Scientist: The target is a GNAT family acetyltransferase from Eubacteriales: MLTHCGTVELKTERLILRRFEIEDAAQMFNNWSSEEQVARYMRWDAHKDINDTKTVLIKRIEKYNDIKTYLWAITLKETNEPIGSIGLICSNEYDMCAKVAYCLGKSYWGKGIAAEALREVIRFGFLKVNFNRIEAYHSINNDASGKVMQKGGMKFEGRLRQKYRSHDGFQDCDMYAILRKDLIF

The starting minibinder is: RRRARRRLRRLLRRYRRSAGEERREAYRRALAYISAVGFSLEEVEELAREAGVDAEIFLGGLFFNV

Folding the sequences together gives this model.
Amino acid sequence: MLTHCGTVELKTERLILRRFEIEDAAQMFNNWSSEEQVARYMRWDAHKDINDTKTVLIKRIEKYNDIKTYLWAITLKETNEPIGSIGLICSNEYDMCAKVAYCLGKSYWGKGIAAEALREVIRFGFLKVNFNRIEAYHSINNDASGKVMQKGGMKFEGRLRQKYRSHDGFQDCDMYAILRKDLIF
Amino acid sequence: RRRARRRLRRLLRRYRRSAGEERREAYRRALAYISAVGFSLEEVEELAREAGVDAEIFLGGLFFNV
Repeated sequence: MLTHCGTVELKTERLILRRFEIEDAAQMFNNWSSEEQVARYMRWDAHKDINDTKTVLIKRIEKYNDIKTYLWAITLKETNEPIGSIGLICSNEYDMCAKVAYCLGKSYWGKGIAAEALREVIRFGFLKVNFNRIEAYHSINNDASGKVMQKGGMKFEGRLRQKYRSHDGFQDCDMYAILRKDLIF
Repeated sequence: RRRARRRLRRLLRRYRRSAGEERREAYRRALAYISAVGFSLEEVEELAREAGVDAEIFLGGLFFNV
């Protein structure tokens, strides 16, 4: 049985994973939500105006009243600056299955930050919420995301033809997953 | 209020039916209109459902990598 508890603060070596705040809008806009390269493989489009970012952020903050909401700002301990986002979505209550998704500002790629955040969210999902399986997938054209999933301890499970539809059409994806037993021996 | 809801539904339907740049433009226009009118999350969720749009995906709270 899942024990939903909402978006609680998580800490890693370099990061604090916390709820978004309205004051995050400018740094979110500048660090990732306006970046075309970050949005390239996402379902949402890069924001052209900080007001787009504020609109999305306000609605995300409203969702925190729901104990099934798991959406973190990825922040650096050093600067307290939001540099990306990571979320956990219950895809099936009965099967105790979730999906994880993330994005990170381009300036912070290649530093192990995404994998660090991913590992902590996976641990939280298994140990606090009690999921059995956590999945992620990425466009076959986004090799970097697959490497992050591997570093997070996830295993490749297959290529899914036209798994999702983005603004650029139907996309083939590589599926990764990790089981609770893989984390706890 | 009635007119504003009808217009947002129309923008969301265009987003749903579109691809490429047309979809990106529809996305931006819908967000701008949500902000301009000040729709609540509940209203956005209701209107998205009526338009056949997943509000959670549209509002970008789920950062699916694909």

All structures and binding outcomes here are computational estimates, and none has been measured.

In the first trial, what happens to binding with the binder substitution L31A?

Colleague: It likely goes down. Alanine shortens a hydrophobic side chain in helix 2, but neither version has a reliable placement on the target, so contacts cannot explain the drop. The starting design remains the parent sequence.

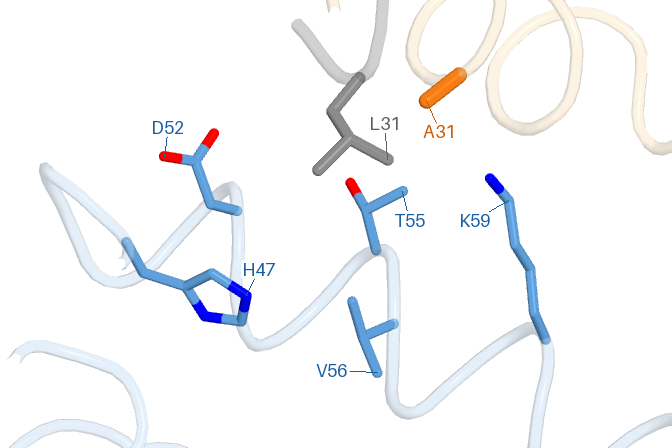
L31A is shown near target D52, T55 and V56, with the old side chain gray, the new one orange and target residues blue. Dashes in these pictures mark polar contacts in a single prediction; only those that persist from model to model count as bonds in the text.

Scientist: Would you expect E46Y+N65F to loosen the binder's hold?

Colleague: Yes, the predicted hold loosens. These add aromatic rings to helix 3 and the C-terminal loop, again without a trustworthy model of the complex. Neither is kept.

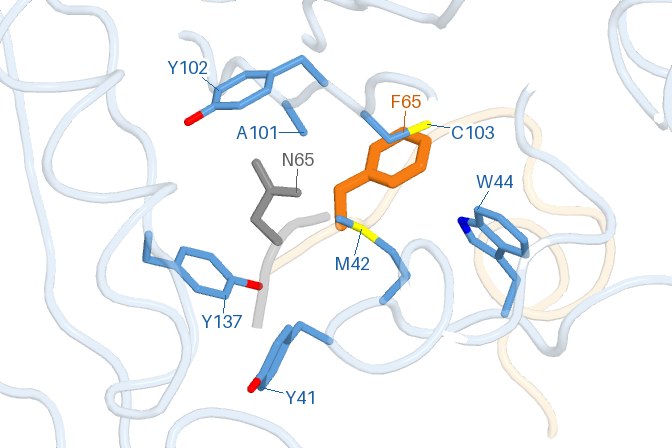
N65F is shown with target W44, Y102 and Y137.

Scientist: Does R28H+F64N damage binding?

Colleague: It doesn't; predicted binding improves greatly, and this becomes the parent sequence. The binder now has a well-defined placement. H28 in helix 2 rests against target K48 and D52, hydrogen bonding to D52, while loop residue N64 lies against target R43. Smaller polar side chains may suit both spots, but the credit cannot be divided.

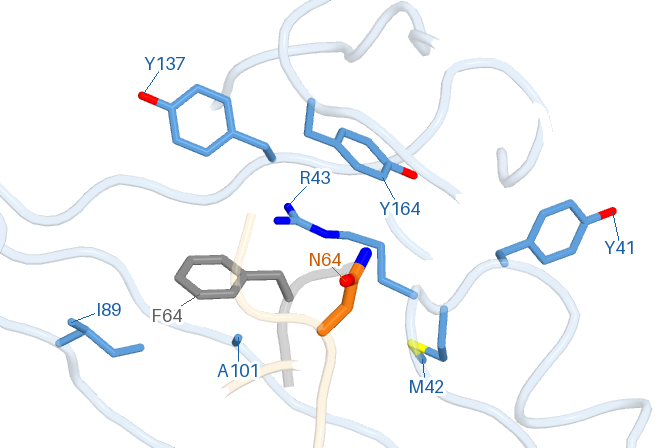
F64N is shown with target Y41, M42 and R43.

Scientist: Will the target be bound less tightly after E45V?

Colleague: Yes, less tightly in the prediction, so E45 stays. This helix 3 glutamate only grazes target K63, and valine makes no lasting contact. Binder E56 and L59 also lose their bonds to target R60, so the cost may be indirect.

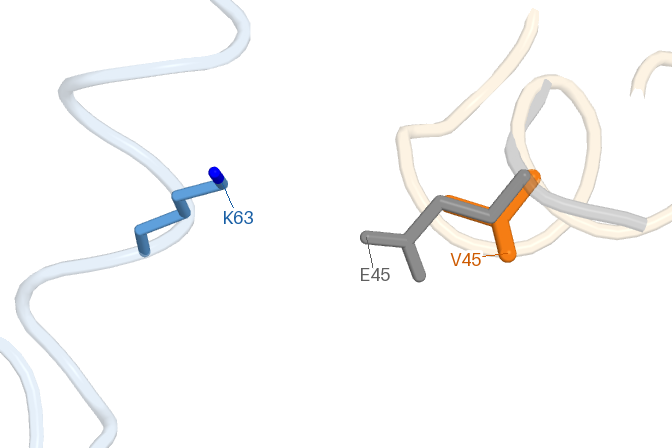
E45V is shown with target K63.

Scientist: True or false: N64G binds less tightly than the parent sequence.

Colleague: False; computed binding is roughly equal, and N64 stays. Glycine gives up the contact with target R43, but neighboring binder residues gain backbone hydrogen bonds to target S85, W44 and Y102, which may compensate.

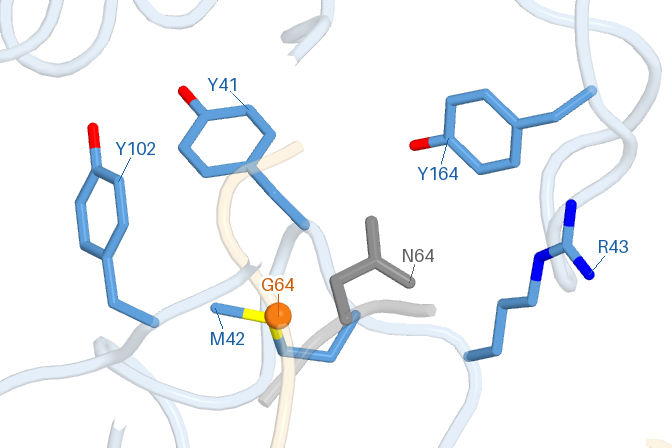
N64G is shown with target M42, R43 and Y102.

Scientist: What happens to binding with R23L+I57L?

Colleague: It likely falls sharply, and the pair is dropped. In the parent sequence, R23 in helix 2 forms a salt bridge with target D45 and a hydrogen bond to target H167, while I57 in helix 4 touches target R43. The variant cannot be placed reliably. Leucine cannot make arginine's polar bonds, though this trial alone cannot assign blame.

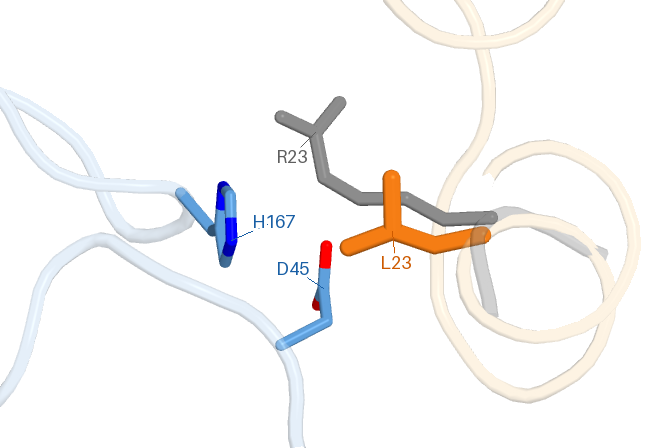
R23L is overlaid on the parent's pose beside target D45 and H167.

Scientist: Would you expect Y27R to loosen the hold?

Colleague: No, it is predicted to tighten it, and R27 joins the parent sequence. In helix 2, tyrosine leans on target D45 and H47, whereas arginine hydrogen bonds to the D45 backbone and to H47. Binder L62 and F63 also gain backbone hydrogen bonds to target S85 and W44. These bonds plausibly outweigh the packing lost at binder R23 and I34.

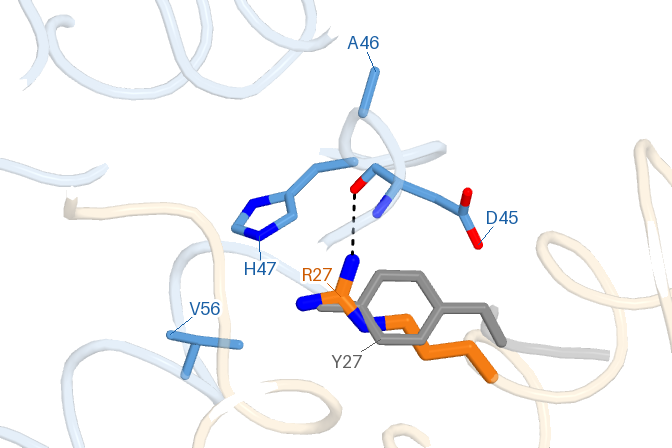
Y27R is shown with target D45, A46 and H47.

Scientist: Assess whether L31H damages binding.

Colleague: It does; modelled binding suffers badly, so L31 stays. Leucine sits against D52, T55 and V56 on a target helix. Histidine adds a hydrogen bond to D52 but loses V56, suggesting that nonpolar contact matters more here. The bonds from binder R27 to target H47 and binder E45 to target K63 also disappear.

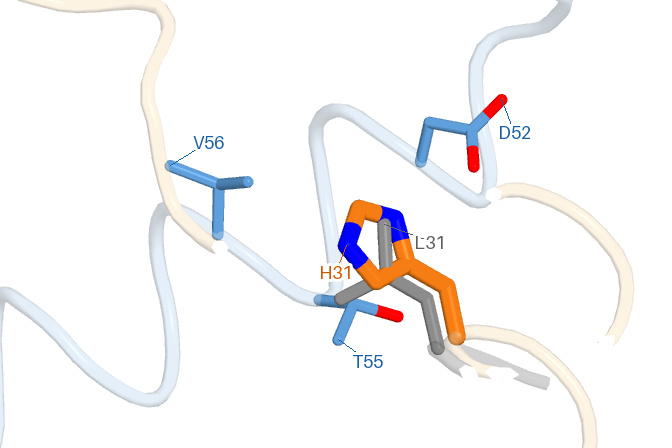
L31H is shown with target D52, T55 and V56.

Scientist: Will the target be bound less tightly after G60R?

Colleague: Yes, far less tightly by prediction, so glycine is retained. Binder G60 sits in the loop, its backbone hydrogen bonded to target H47, and the arginine variant has no dependable placement. The loop probably needs glycine's small size or flexibility.

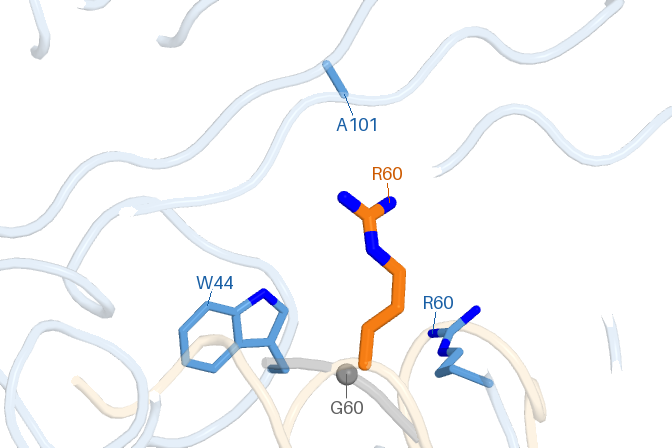
Binder G60R is overlaid on the parent's pose beside target W44, R60 and A101.

Scientist: True or false: R27L binds less tightly than the parent sequence.

Colleague: True, it is expected to bind less tightly, and R27 stays. Leucine touches target D45 but loses the hydrogen bonds to that residue's backbone and to target H47. As with tyrosine, packing alone seems to offer less than arginine's polar bonds.

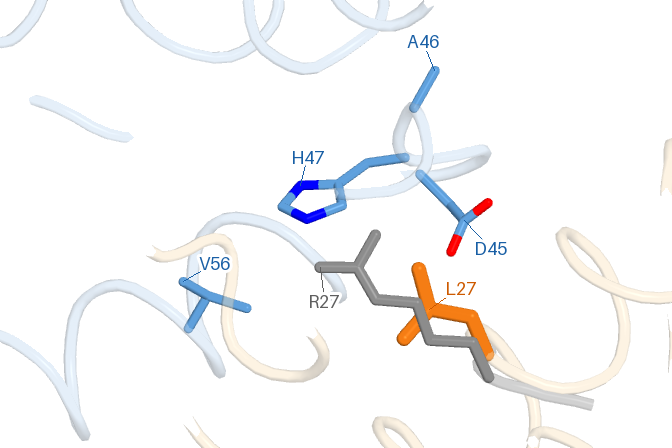
R27L is shown with target D45, A46 and H47.

Scientist: What happens to binding with L62R?

Colleague: It likely drops steeply, so L62 stays. This loop leucine nestles among target F20, M28, R60, L71 and S85, while the variant has no credible bound arrangement. Arginine would bring charge into a largely hydrophobic pocket beside target R60, presumably a poor match.

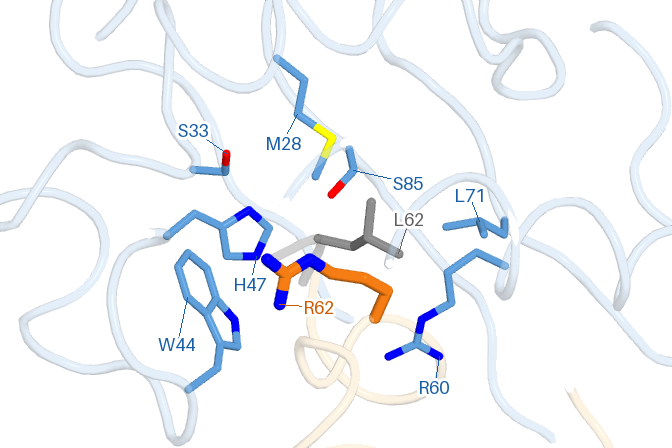
L62R is overlaid on the parent's pose beside target M28, R60, L71 and S85.

Scientist: Would you expect L31Q to loosen the hold?

Colleague: Yes, the computed hold loosens greatly, and the parent sequence stands. Leucine's contacts with target D52, T55 and V56 give way to an uncertain placement. Like histidine, glutamine appears too polar for this patch.

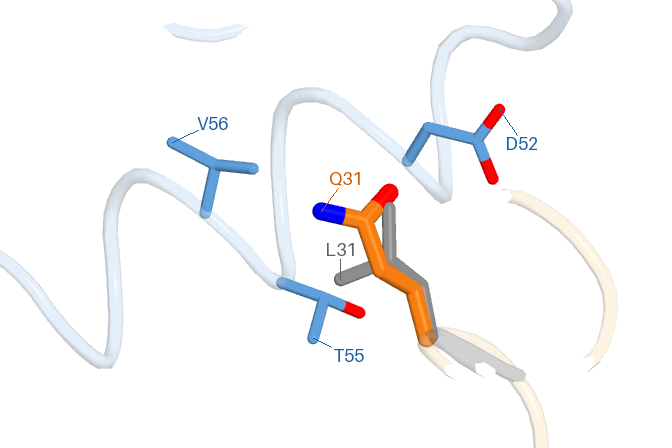
L31Q is overlaid on the parent's pose beside target D52, T55 and V56.

Scientist: Does L31F damage binding?

Colleague: It does; predicted binding suffers, though less than with histidine or glutamine. Phenylalanine touches the same target residues as leucine, but the salt bridge from binder E45 to target K63 is lost. The ring may have suitable chemistry and a less suitable shape. Leucine stays.

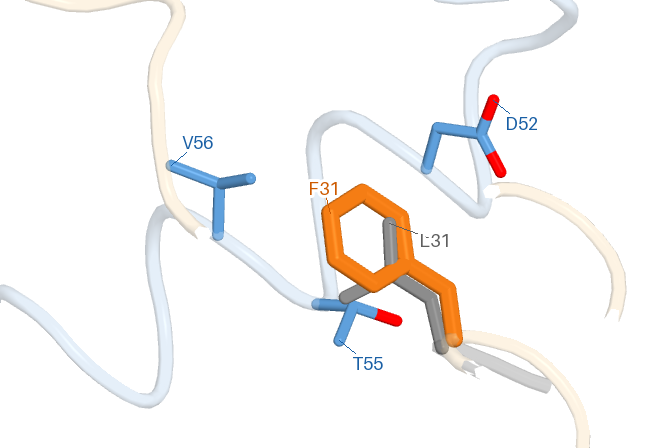
L31F is shown with target D52, T55 and V56.

Scientist: Will the target be bound less tightly after L41E+L59D?

Colleague: Yes, much less tightly in the model, so both leucines remain. L41 in helix 3 lies against target K59, E62 and K63. L59 in helix 4 touches target K59, and its backbone bonds to target R60. The variant cannot be positioned with confidence. Despite its positive charges, this surface may favor nonpolar contact along the lysine chains, although neither substitution is isolated.

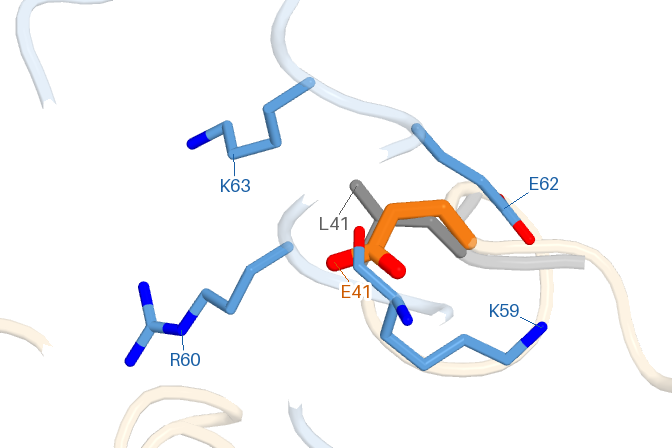
L41E is overlaid on the parent's pose beside target K59, E62 and K63.

Scientist: True or false: I57L alone binds less tightly than the parent sequence.

Colleague: False; predicted binding is about equal, and I57 stays. Both side chains rest on target R43. This points to R23L as the likelier cause of the drop with R23L+I57L, though the parent sequence has since gained R27.

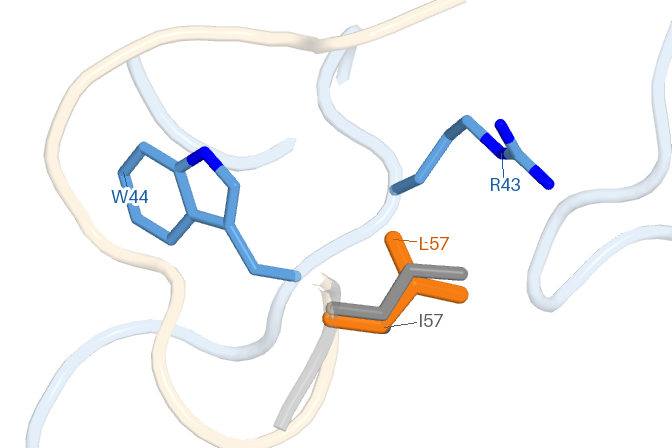
I57L is shown with target R43 and W44.

Scientist: What happens to binding with I57Q?

Colleague: It likely goes down, so it is not kept. Glutamine still touches target R43 and adds a hydrogen bond to its backbone, while binder N64 gains one to target Y164. Those gains don't explain the decline, but the tolerance of leucine suggests a hydrophobic preference.

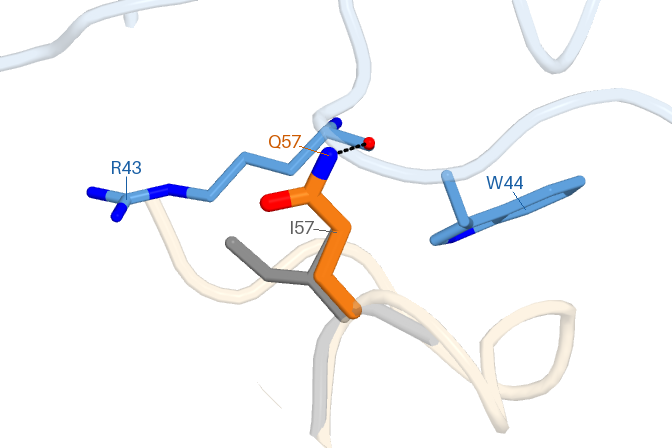
I57Q is shown with target R43 and W44.

Scientist: Would you expect E56D to loosen the hold?

Colleague: No, the modelled hold tightens, and D56 enters the parent sequence. This helix 4 residue keeps its salt bridge and backbone hydrogen bond to target R60 but loses its salt bridge to target K63. The shorter acid may fit R60 better, though the contacts alone don't account for the gain.

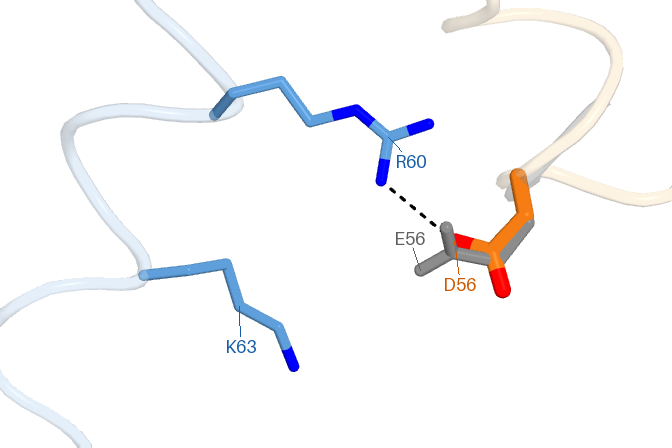
E56D is shown with target R60 and K63.

Scientist: Assess whether E21D+I34G damages binding.

Colleague: It does; predicted binding suffers heavily, and both are discarded. Binder E21 forms a salt bridge with target K48, whereas D21 lies near the like charge of target E36. Binder I34 only brushes target T55 and K59, but glycine loses even that and may destabilize helix 2. Binder N64 also loses contacts with target Y41 and R43. Either substitution could be responsible.

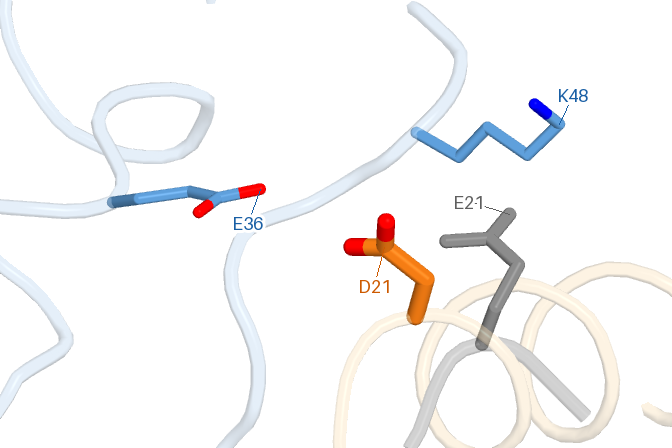
E21D is shown with target E36 and K48.

Scientist: Which design comes out best overall?

Colleague: The one carrying Y27R+R28H+E56D+F64N, which has a confidently modelled interface and is predicted to bind far better than the start: RRRARRRLRRLLRRYRRSAGEERREARHRALAYISAVGFSLEEVEELAREAGVDADIFLGGLFNNV

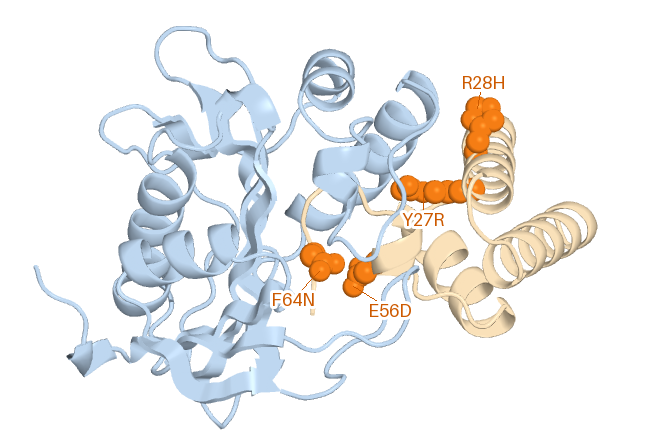
The final complex shows the target in pale blue and the binder in pale orange, with side chains that differ from the start as orange spheres.

Scientist: What does this target want from a binder?

Colleague: The predictions favor polar partners along helix 2. Binder R23 pairs with target D45, R27 hydrogen bonds to target D45 and H47, H28 bonds to target D52, and E21 pairs with target K48. In helix 4, they favor a short acid at position 56 facing target R60.

They also favor aliphatic side chains: L31 against target T55 and V56, L41 and L59 along target K59, and isoleucine or leucine at 57 against target R43. In the binder's loop, they favor glycine at 60, leucine at 62 in the hydrophobic pocket, and asparagine or glycine at 64. Binder F63 lies against the target's strands, though no trial varies it.

The things to avoid are polar or aromatic replacements at 31, glutamine at 57, arginine at 60 or 62, and acids at 41 and 59 together. An extra hydrogen bond does not rescue predicted binding where the target appears to prefer a nonpolar side chain.